# Designing a minibinder for an ArsR family regulator

The target is an ArsR family transcriptional regulator from Hyphomonadaceae.

Target sequence: MNDEIASSAFAALGHPNRIRVLRMLVRAGPDGLTVTSLRERLGVPATTFAHHLKALAEAKLVIQDKRGRELYSTANYPLIRDLASFLMVECCVDSACPPQIMETEKNLS

Starting binder: SMSEAQRIAEEISRLLEALETAPPEARRRYRRRLRELIERIRSSPRLRRAFESSGAGEIALMLVEFLLESS

Predicted starting complex, target first:
């Protein structure tokens, strides 16, 4: 994962409306949604929506493609997966945990 | 020695990586395991606190949940 790409993606996620747009696109699946449908669901002014969508596309969290006369947006699932994995590897690594009481669970499965 | 939160985080990370190349039947199995791990975290106040007190952990959990919502 490139640090510049990761930095851009996390910065783009720093707004509740951009999180909502991304969630809507993830839920829509690989077919995505038209720009019109996204805007109607989000319920914000057109210029505000355009700024949010542009920020997500520039961060590569959203992929846009033209299908006939309509512009569709889809979530970038590989990038979202890579970001989740990147952060998960760093979770709790340096926390100052007290010595753990060792419970030898012989079989947890 | 690793904490329970660390062990869970590492398992989630391995499952996410495996999903990238998983065939469809394995993908369903890995997604089910991911859901189980998320539920374990949410049902334990101690595990929830470990992930939430780490800003990175909270975002990572949100992204995993996004991925699980796609199908």
């Amino acid at each position: 994962m490139n640090d510049e790409i990761a930095s851009s993606a996390f910065a783009a996620l720093g707004h509740p409306n951009r999180i909502r747009v991304l969630r809507m696109l993830v839920r829509a699946g690989p077919d995505g949604l038209t720009v019109t449908s996204l805007r109607e669901r989000l319920g914000v002014p057109a210029t505000t929506f355009a700024h949010h969508l542009k920020a997500l596309a520039e961060a590569k969290l959203v992929i846009q493609d033209k299908r006939g006369r309509e512009l569709y947006s889809t979530a970038n699932y590989p990038l979202i997966r890579d970001l989740a994995s990147f952060l998960m590897v760093e979770c709790c690594v340096d926390s100052a945990c007290p010595p753990q009481i060792m419970e030898t669970e012989k079989n947890l499965s | 020695s690793m904490s329970e939160a660390q062990r869970i985080a590492e398992e989630i990370s391995r499952l996410l990586e495996a999903l990238e190349t998983a065939p469809p039947e394995a993908r369903r199995r890995y997604r089910r395991r991911l859901r189980e791990l998320i539920e374990r975290i949410r049902s334990s106040p101690r595990l929830r606190r470990a992930f939430e007190s780490s800003g990175a952990g909270e975002i990572a959990l949100m992204l995993v949940e996004f991925l699980l919502e796609s199908s």

All structures and binding outcomes here come from computation rather than measurement.

## Helix 1 beside target M88

Round 1 edits the starting binder, our first incumbent. Its A9 rests against target M88. What happens to binding with A to L at position 9?

Prediction: It likely goes down, and the edit is dropped. No reliable pose emerges; leucine may be too bulky for the space.

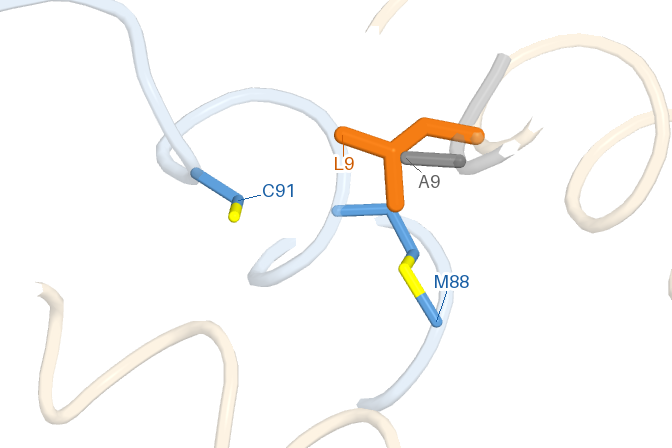
A to L at position 9 near target M88 and C91, with the old side chain gray, the new one orange and target residues blue. These views use one predicted model apiece and draw its polar contacts as dashes; the text counts only contacts that most of the models share.

Round 2 revisits that contact with target M88. Would A to M at position 9 make the binder better?

Prediction: Probably not; it looks worse, so alanine stays. Placement is again uncertain. Even flexible methionine fares poorly, which suggests a size limit.

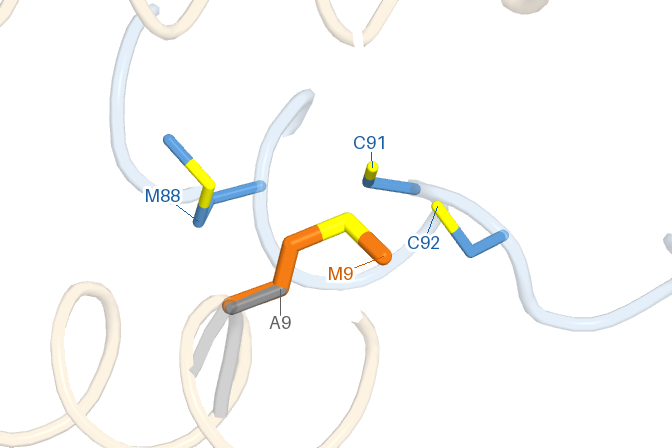
A to M at position 9, overlaid on the incumbent's pose, with target M88, C91 and C92.

## The end of helix 4

Round 3 combines E to Y at position 69 with S to L at position 70. Binder E69 forms a salt bridge with target R27, and binder S70 touches target V26 and Y77. What does the pair do to affinity?

Prediction: Reduces it sharply, and both edits are dropped. The variant has no trustworthy pose. Losing the charge pair or crowding the serine's site could be responsible.

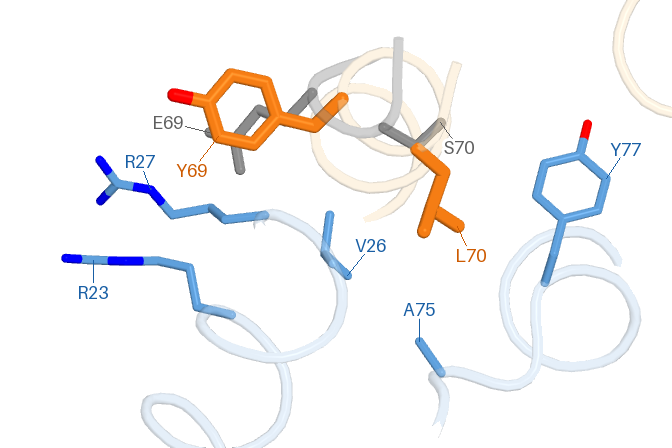
E to Y at position 69 and S to L at position 70, with target V26, R27 and Y77.

Round 4 turns to binder L67, which lies against target I80 and R81. What happens to binding with L to F at position 67?

Prediction: It likely falls, so leucine stays. The new contacts are uncertain, but a rigid ring may fit this site poorly.

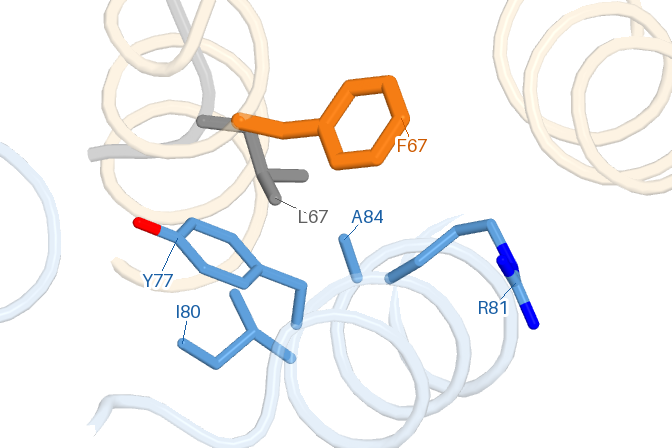
L to F at position 67, with target Y77, I80, R81 and A84.

In round 5, would L to M at position 67, facing the same target residues, improve the binder?

Prediction: Probably not; it looks worse and is discarded. The pose is unresolved. Methionine is also hydrophobic, so leucine's branched shape may be what matters.

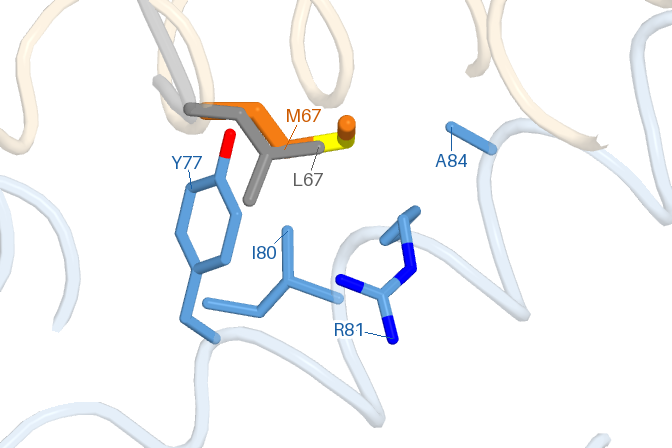
L to M at position 67, with target I80 and R81.

Round 6 pairs S to E at position 54 with L to N at position 67. Binder S54, in a loop, grazes target C91, while binder L67 meets target I80 and R81. What does this do to affinity?

Prediction: Reduces it greatly, and the incumbent stands. No dependable complex emerges. Polar asparagine plausibly spoils a hydrophobic contact, though the loop edit may contribute.

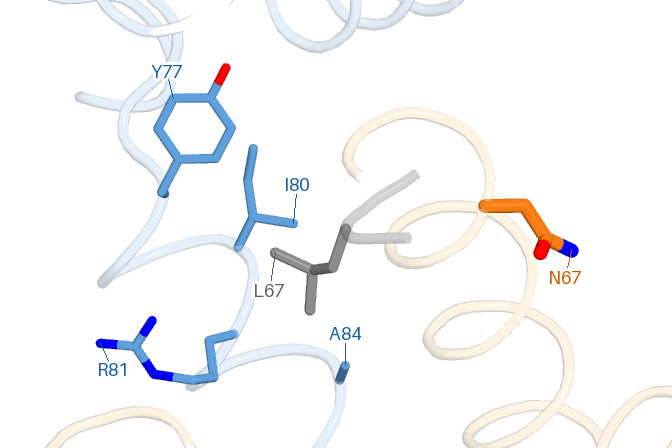
L to N at position 67, overlaid on the incumbent's pose, with target I80 and R81.

## Around target S85 and L87

Round 7 makes S to A at position 13 and A to I at position 50. Binder S13, in helix 1, hydrogen bonds to target S85; binder A50, in helix 3, brushes target C92. What happens to binding?

Prediction: It likely goes up a lot, and both edits enter the incumbent. Binder A13 sits against target S85, with a backbone hydrogen bond to it, while binder I50 only skims target C92, C97 and I101. Binder M2, M62 and L63 gain contacts with target C97, I19 and L13, respectively. Alanine favors helices and may help the binder seat closely, but neither edit can be credited alone.

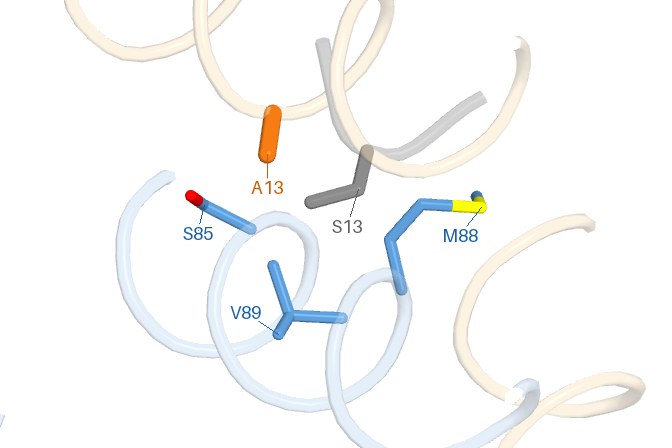
S to A at position 13, with target S85, M88 and V89.

Round 8 makes I to V at position 59 and L to A at position 63, both in helix 4. Binder I59 contacts target F10, L13 and L87; binder L63 contacts target L13, I80, L83 and A84. Would these edits make the binder better?

Prediction: Probably not; it looks far worse, and neither is kept. The variant cannot be placed reliably. Shortening both side chains probably leaves a gap in the hydrophobic center of the interface.

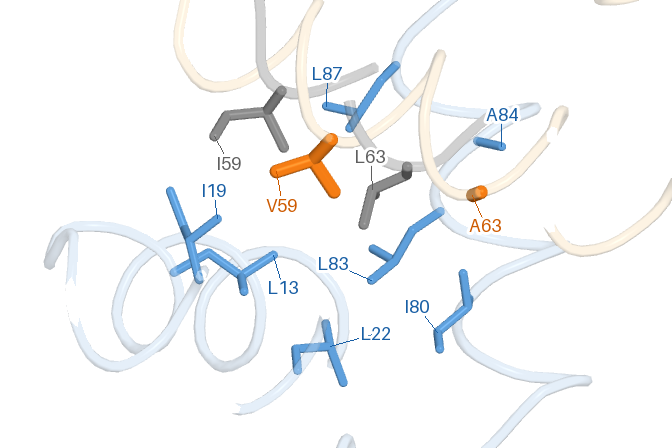
I to V at position 59 and L to A at position 63, with target L13, I80, L83 and L87.

Round 9 concerns binder A60, tucked against target L87 and M88. Excuse the basic question, but what does A to S at position 60 do to affinity?

Prediction: Reduces it steeply, so alanine stays. The serine hydrogen bonds to the backbone of target L83 and touches target A84, and the pose shifts. Binder L61 gains target M88, but binder I59 loses target L87 and binder M2 loses target C97. The hydrogen bond apparently cannot repay the cost of putting a hydroxyl among nonpolar groups.

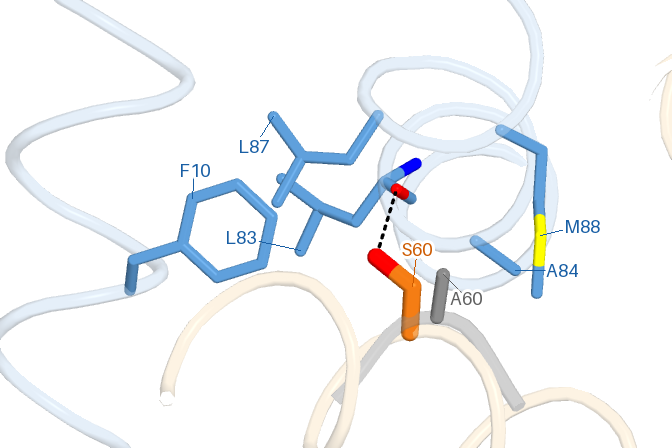
A to S at position 60, with target L83, A84, L87 and M88.

## The flanks of the interface

Round 10 makes Q to R at position 6 and F to M at position 66. Binder Q6, in helix 1, grazes target C92; binder F66, in helix 4, leans on target I19, R23 and V26. What happens to binding?

Prediction: It likely goes up, and both edits are carried forward. Binder R6 only brushes target C92 and V93, while binder M66 fits against target L22, R23 and V26. Binder M2 loses target C97, and binder E69 loses a salt bridge to target R23. Methionine may follow this surface better than a ring, though its effect is not isolated.

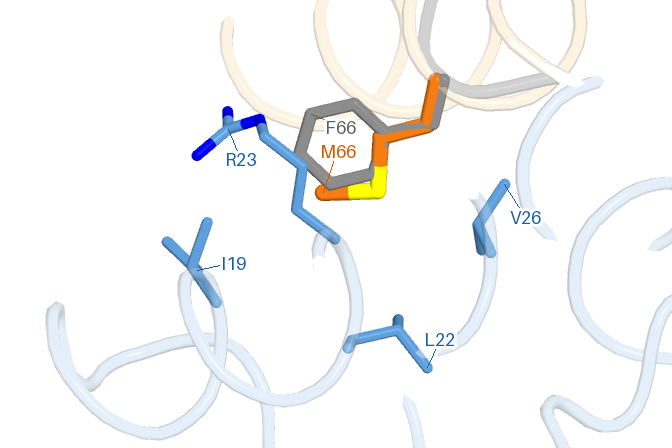
F to M at position 66, with target I19, L22, R23 and V26.

Round 11 edits binder S3, early in helix 1 and without lasting target contact. Would S to A at position 3 help?

Prediction: Probably not; binding looks unchanged, and the incumbent stays. Binder M2 picks up target S95 and binder S70 picks up target V26, but the alanine itself stays unengaged, which may explain the tie.

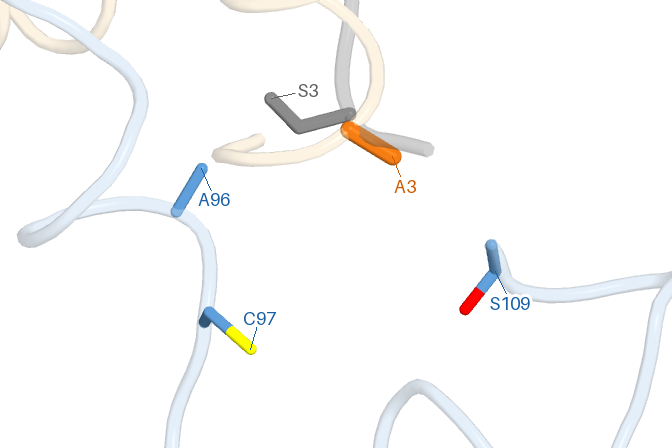
S to A at position 3, with target A96, C97 and S109.

Round 12 returns to binder E69 and its salt bridge with target R27. What does E to D at position 69 do to affinity?

Prediction: Leaves it about the same, so glutamate stays. Aspartate preserves the bridge, and binder A56 and S70 gain contacts with target L87 and V26, respectively. Charge seems to matter more than length here.

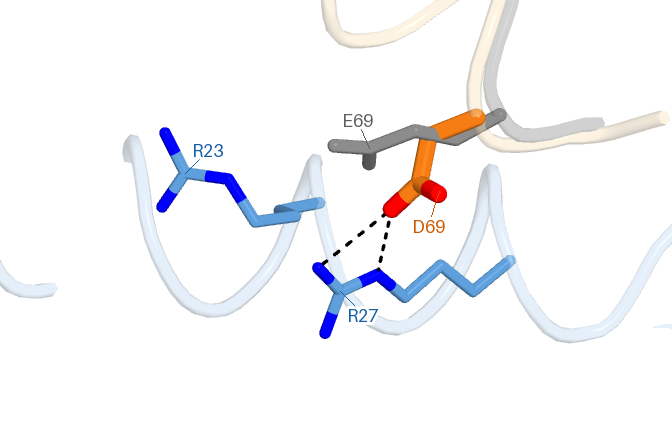
E to D at position 69, with target R23 and R27.

Round 13 edits binder E20 in helix 1, which touches target R81 but sits near the like charge of target D82. What happens to binding with E to D at position 20?

Prediction: It likely stays put, and the edit is not kept. Aspartate touches target R81 and forms a salt bridge with it, while binder L16 loses that arginine. These changes may cancel.

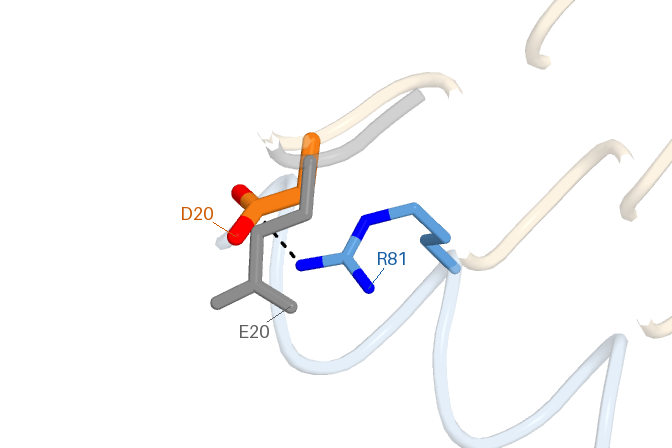
E to D at position 20, with target R81.

Round 14 combines R to W at position 6 with L to Q at position 16. Binder R6 skims target C92 and V93; binder L16 lies across target R81, A84 and S85. Would this make the binder better?

Prediction: Probably not; it looks worse, and both edits are dropped. Tryptophan settles onto target C92 and V93, and binder L61 gains target M88, but glutamine retains only target R81. The lost leucine contacts may outweigh the gains.

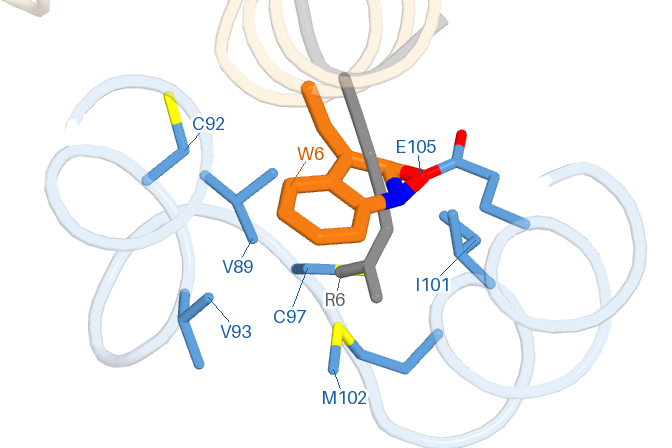
R to W at position 6, with target V89, C92 and V93.

Round 15 makes I to M at position 12 and E to R at position 20. Binder I12 touches target M88, and binder E20 rests on target R81 near target D82. What does the pair do to affinity?

Prediction: Reduces it, so the incumbent holds. Methionine still meets target M88. Arginine bridges to target D82 but lies against the positive target R81. Binder E69 gains a bridge to target R23, and binder L63 loses target L13. Either repulsion or altered packing could explain the decline.

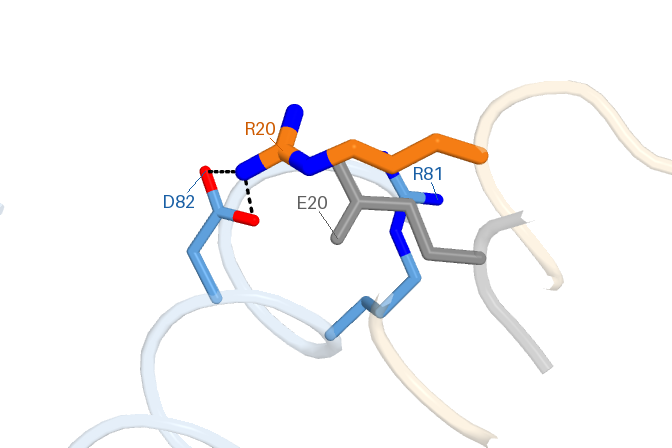
E to R at position 20, with target R81 and D82.

## Along the face of helix 4

Round 16 makes A to I at position 5 and M to V at position 62. Binder A5, in helix 1, grazes target C92, and binder M62 contacts target I19. What happens to binding?

Prediction: It likely stays put, and neither edit is kept. Isoleucine presses on target C92, while valine scarcely reaches target I19 and R23. Binder E69 gains a bridge to target R23, and binder L16 loses target R81. Gains and losses may balance.

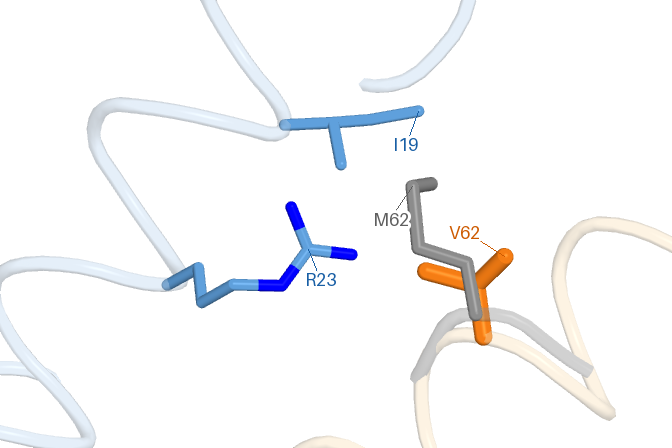
M to V at position 62, with target I19 and R23.

Round 17 again replaces the methionine that touches target I19. Would M to E at position 62 make the binder better?

Prediction: Probably, yes, and the edit joins the incumbent. Glutamate trades that contact for a salt bridge with target R23. Pairing with the arginine appears to be worth more than the hydrophobic contact.

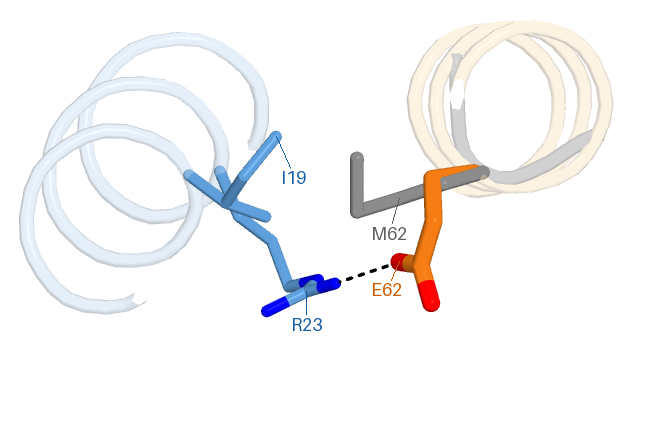
M to E at position 62, with target I19 and R23.

Round 18 pairs V to I at position 64 with L to H at position 67. Binder V64 lightly touches target A84 and M88; binder L67 rests on target I80 and R81. What does this do to affinity?

Prediction: Reduces it severely, and both edits are dropped. No credible pose emerges. A poor fit for histidine would agree with the other results at position 67, though added bulk at position 64 may also hurt.

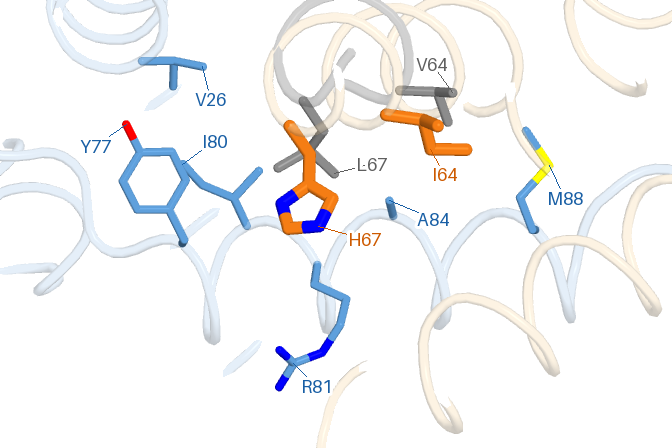
V to I at position 64 and L to H at position 67, with target I80, R81, A84 and M88.

Round 19 makes E to K at position 20 and I to A at position 59. Binder E20 now bridges to target R81, still near target D82, and binder I59 contacts target F10, L13 and L87. What happens to binding?

Prediction: It likely drops a long way, and the incumbent stays. Lysine bridges to target D82 instead, and alanine only grazes target L87. Binder E69 and S70 gain packing against target R27 and Y77, respectively. Vacating the hydrophobic patch is a plausible cause, but the charge reversal may share the blame.

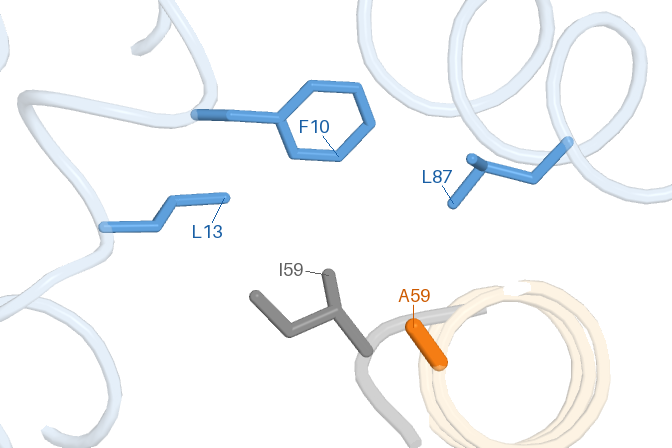
I to A at position 59, with target F10, L13 and L87.

## The whole interface

The best design is the incumbent from round 17, predicted to be far better than the start. It carries Q to R at position 6, S to A at position 13, A to I at position 50, M to E at position 62 and F to M at position 66.

Final binder: SMSEARRIAEEIARLLEALETAPPEARRRYRRRLRELIERIRSSPRLRRIFESSGAGEIALELVEMLLESS

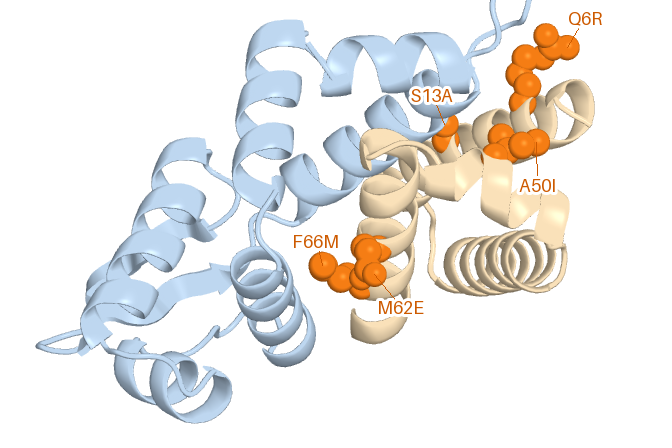
The final complex, with the target pale blue, the binder pale orange and side chains that differ from the start as orange spheres.

The predictions favor a hydrophobic center on helix 4: binder I59 against target F10, L13 and L87, binder L63 against target L13, I80, L83 and A84, and binder L67 against target I80 and R81. Binder I12 and F51 cover target M88, and binder L16 spans target R81, A84 and S85. Small alanines are preferred at binder positions 9 and 60. Binder A13 and M66 also look suitable, although each arrives with a second edit.

Around that center, the predictions favor acidic side chains facing the target's arginines: binder E62 with target R23, and glutamate or aspartate at binder positions 20 and 69 with target R81 and R27, respectively. They disfavor bulk at binder position 9, serine at position 60 and every replacement tried for binder L67. On the weaker evidence of paired edits, they also argue against shrinking binder I59 or L63, making position 16 polar, or giving up the negative charges at positions 20 and 69.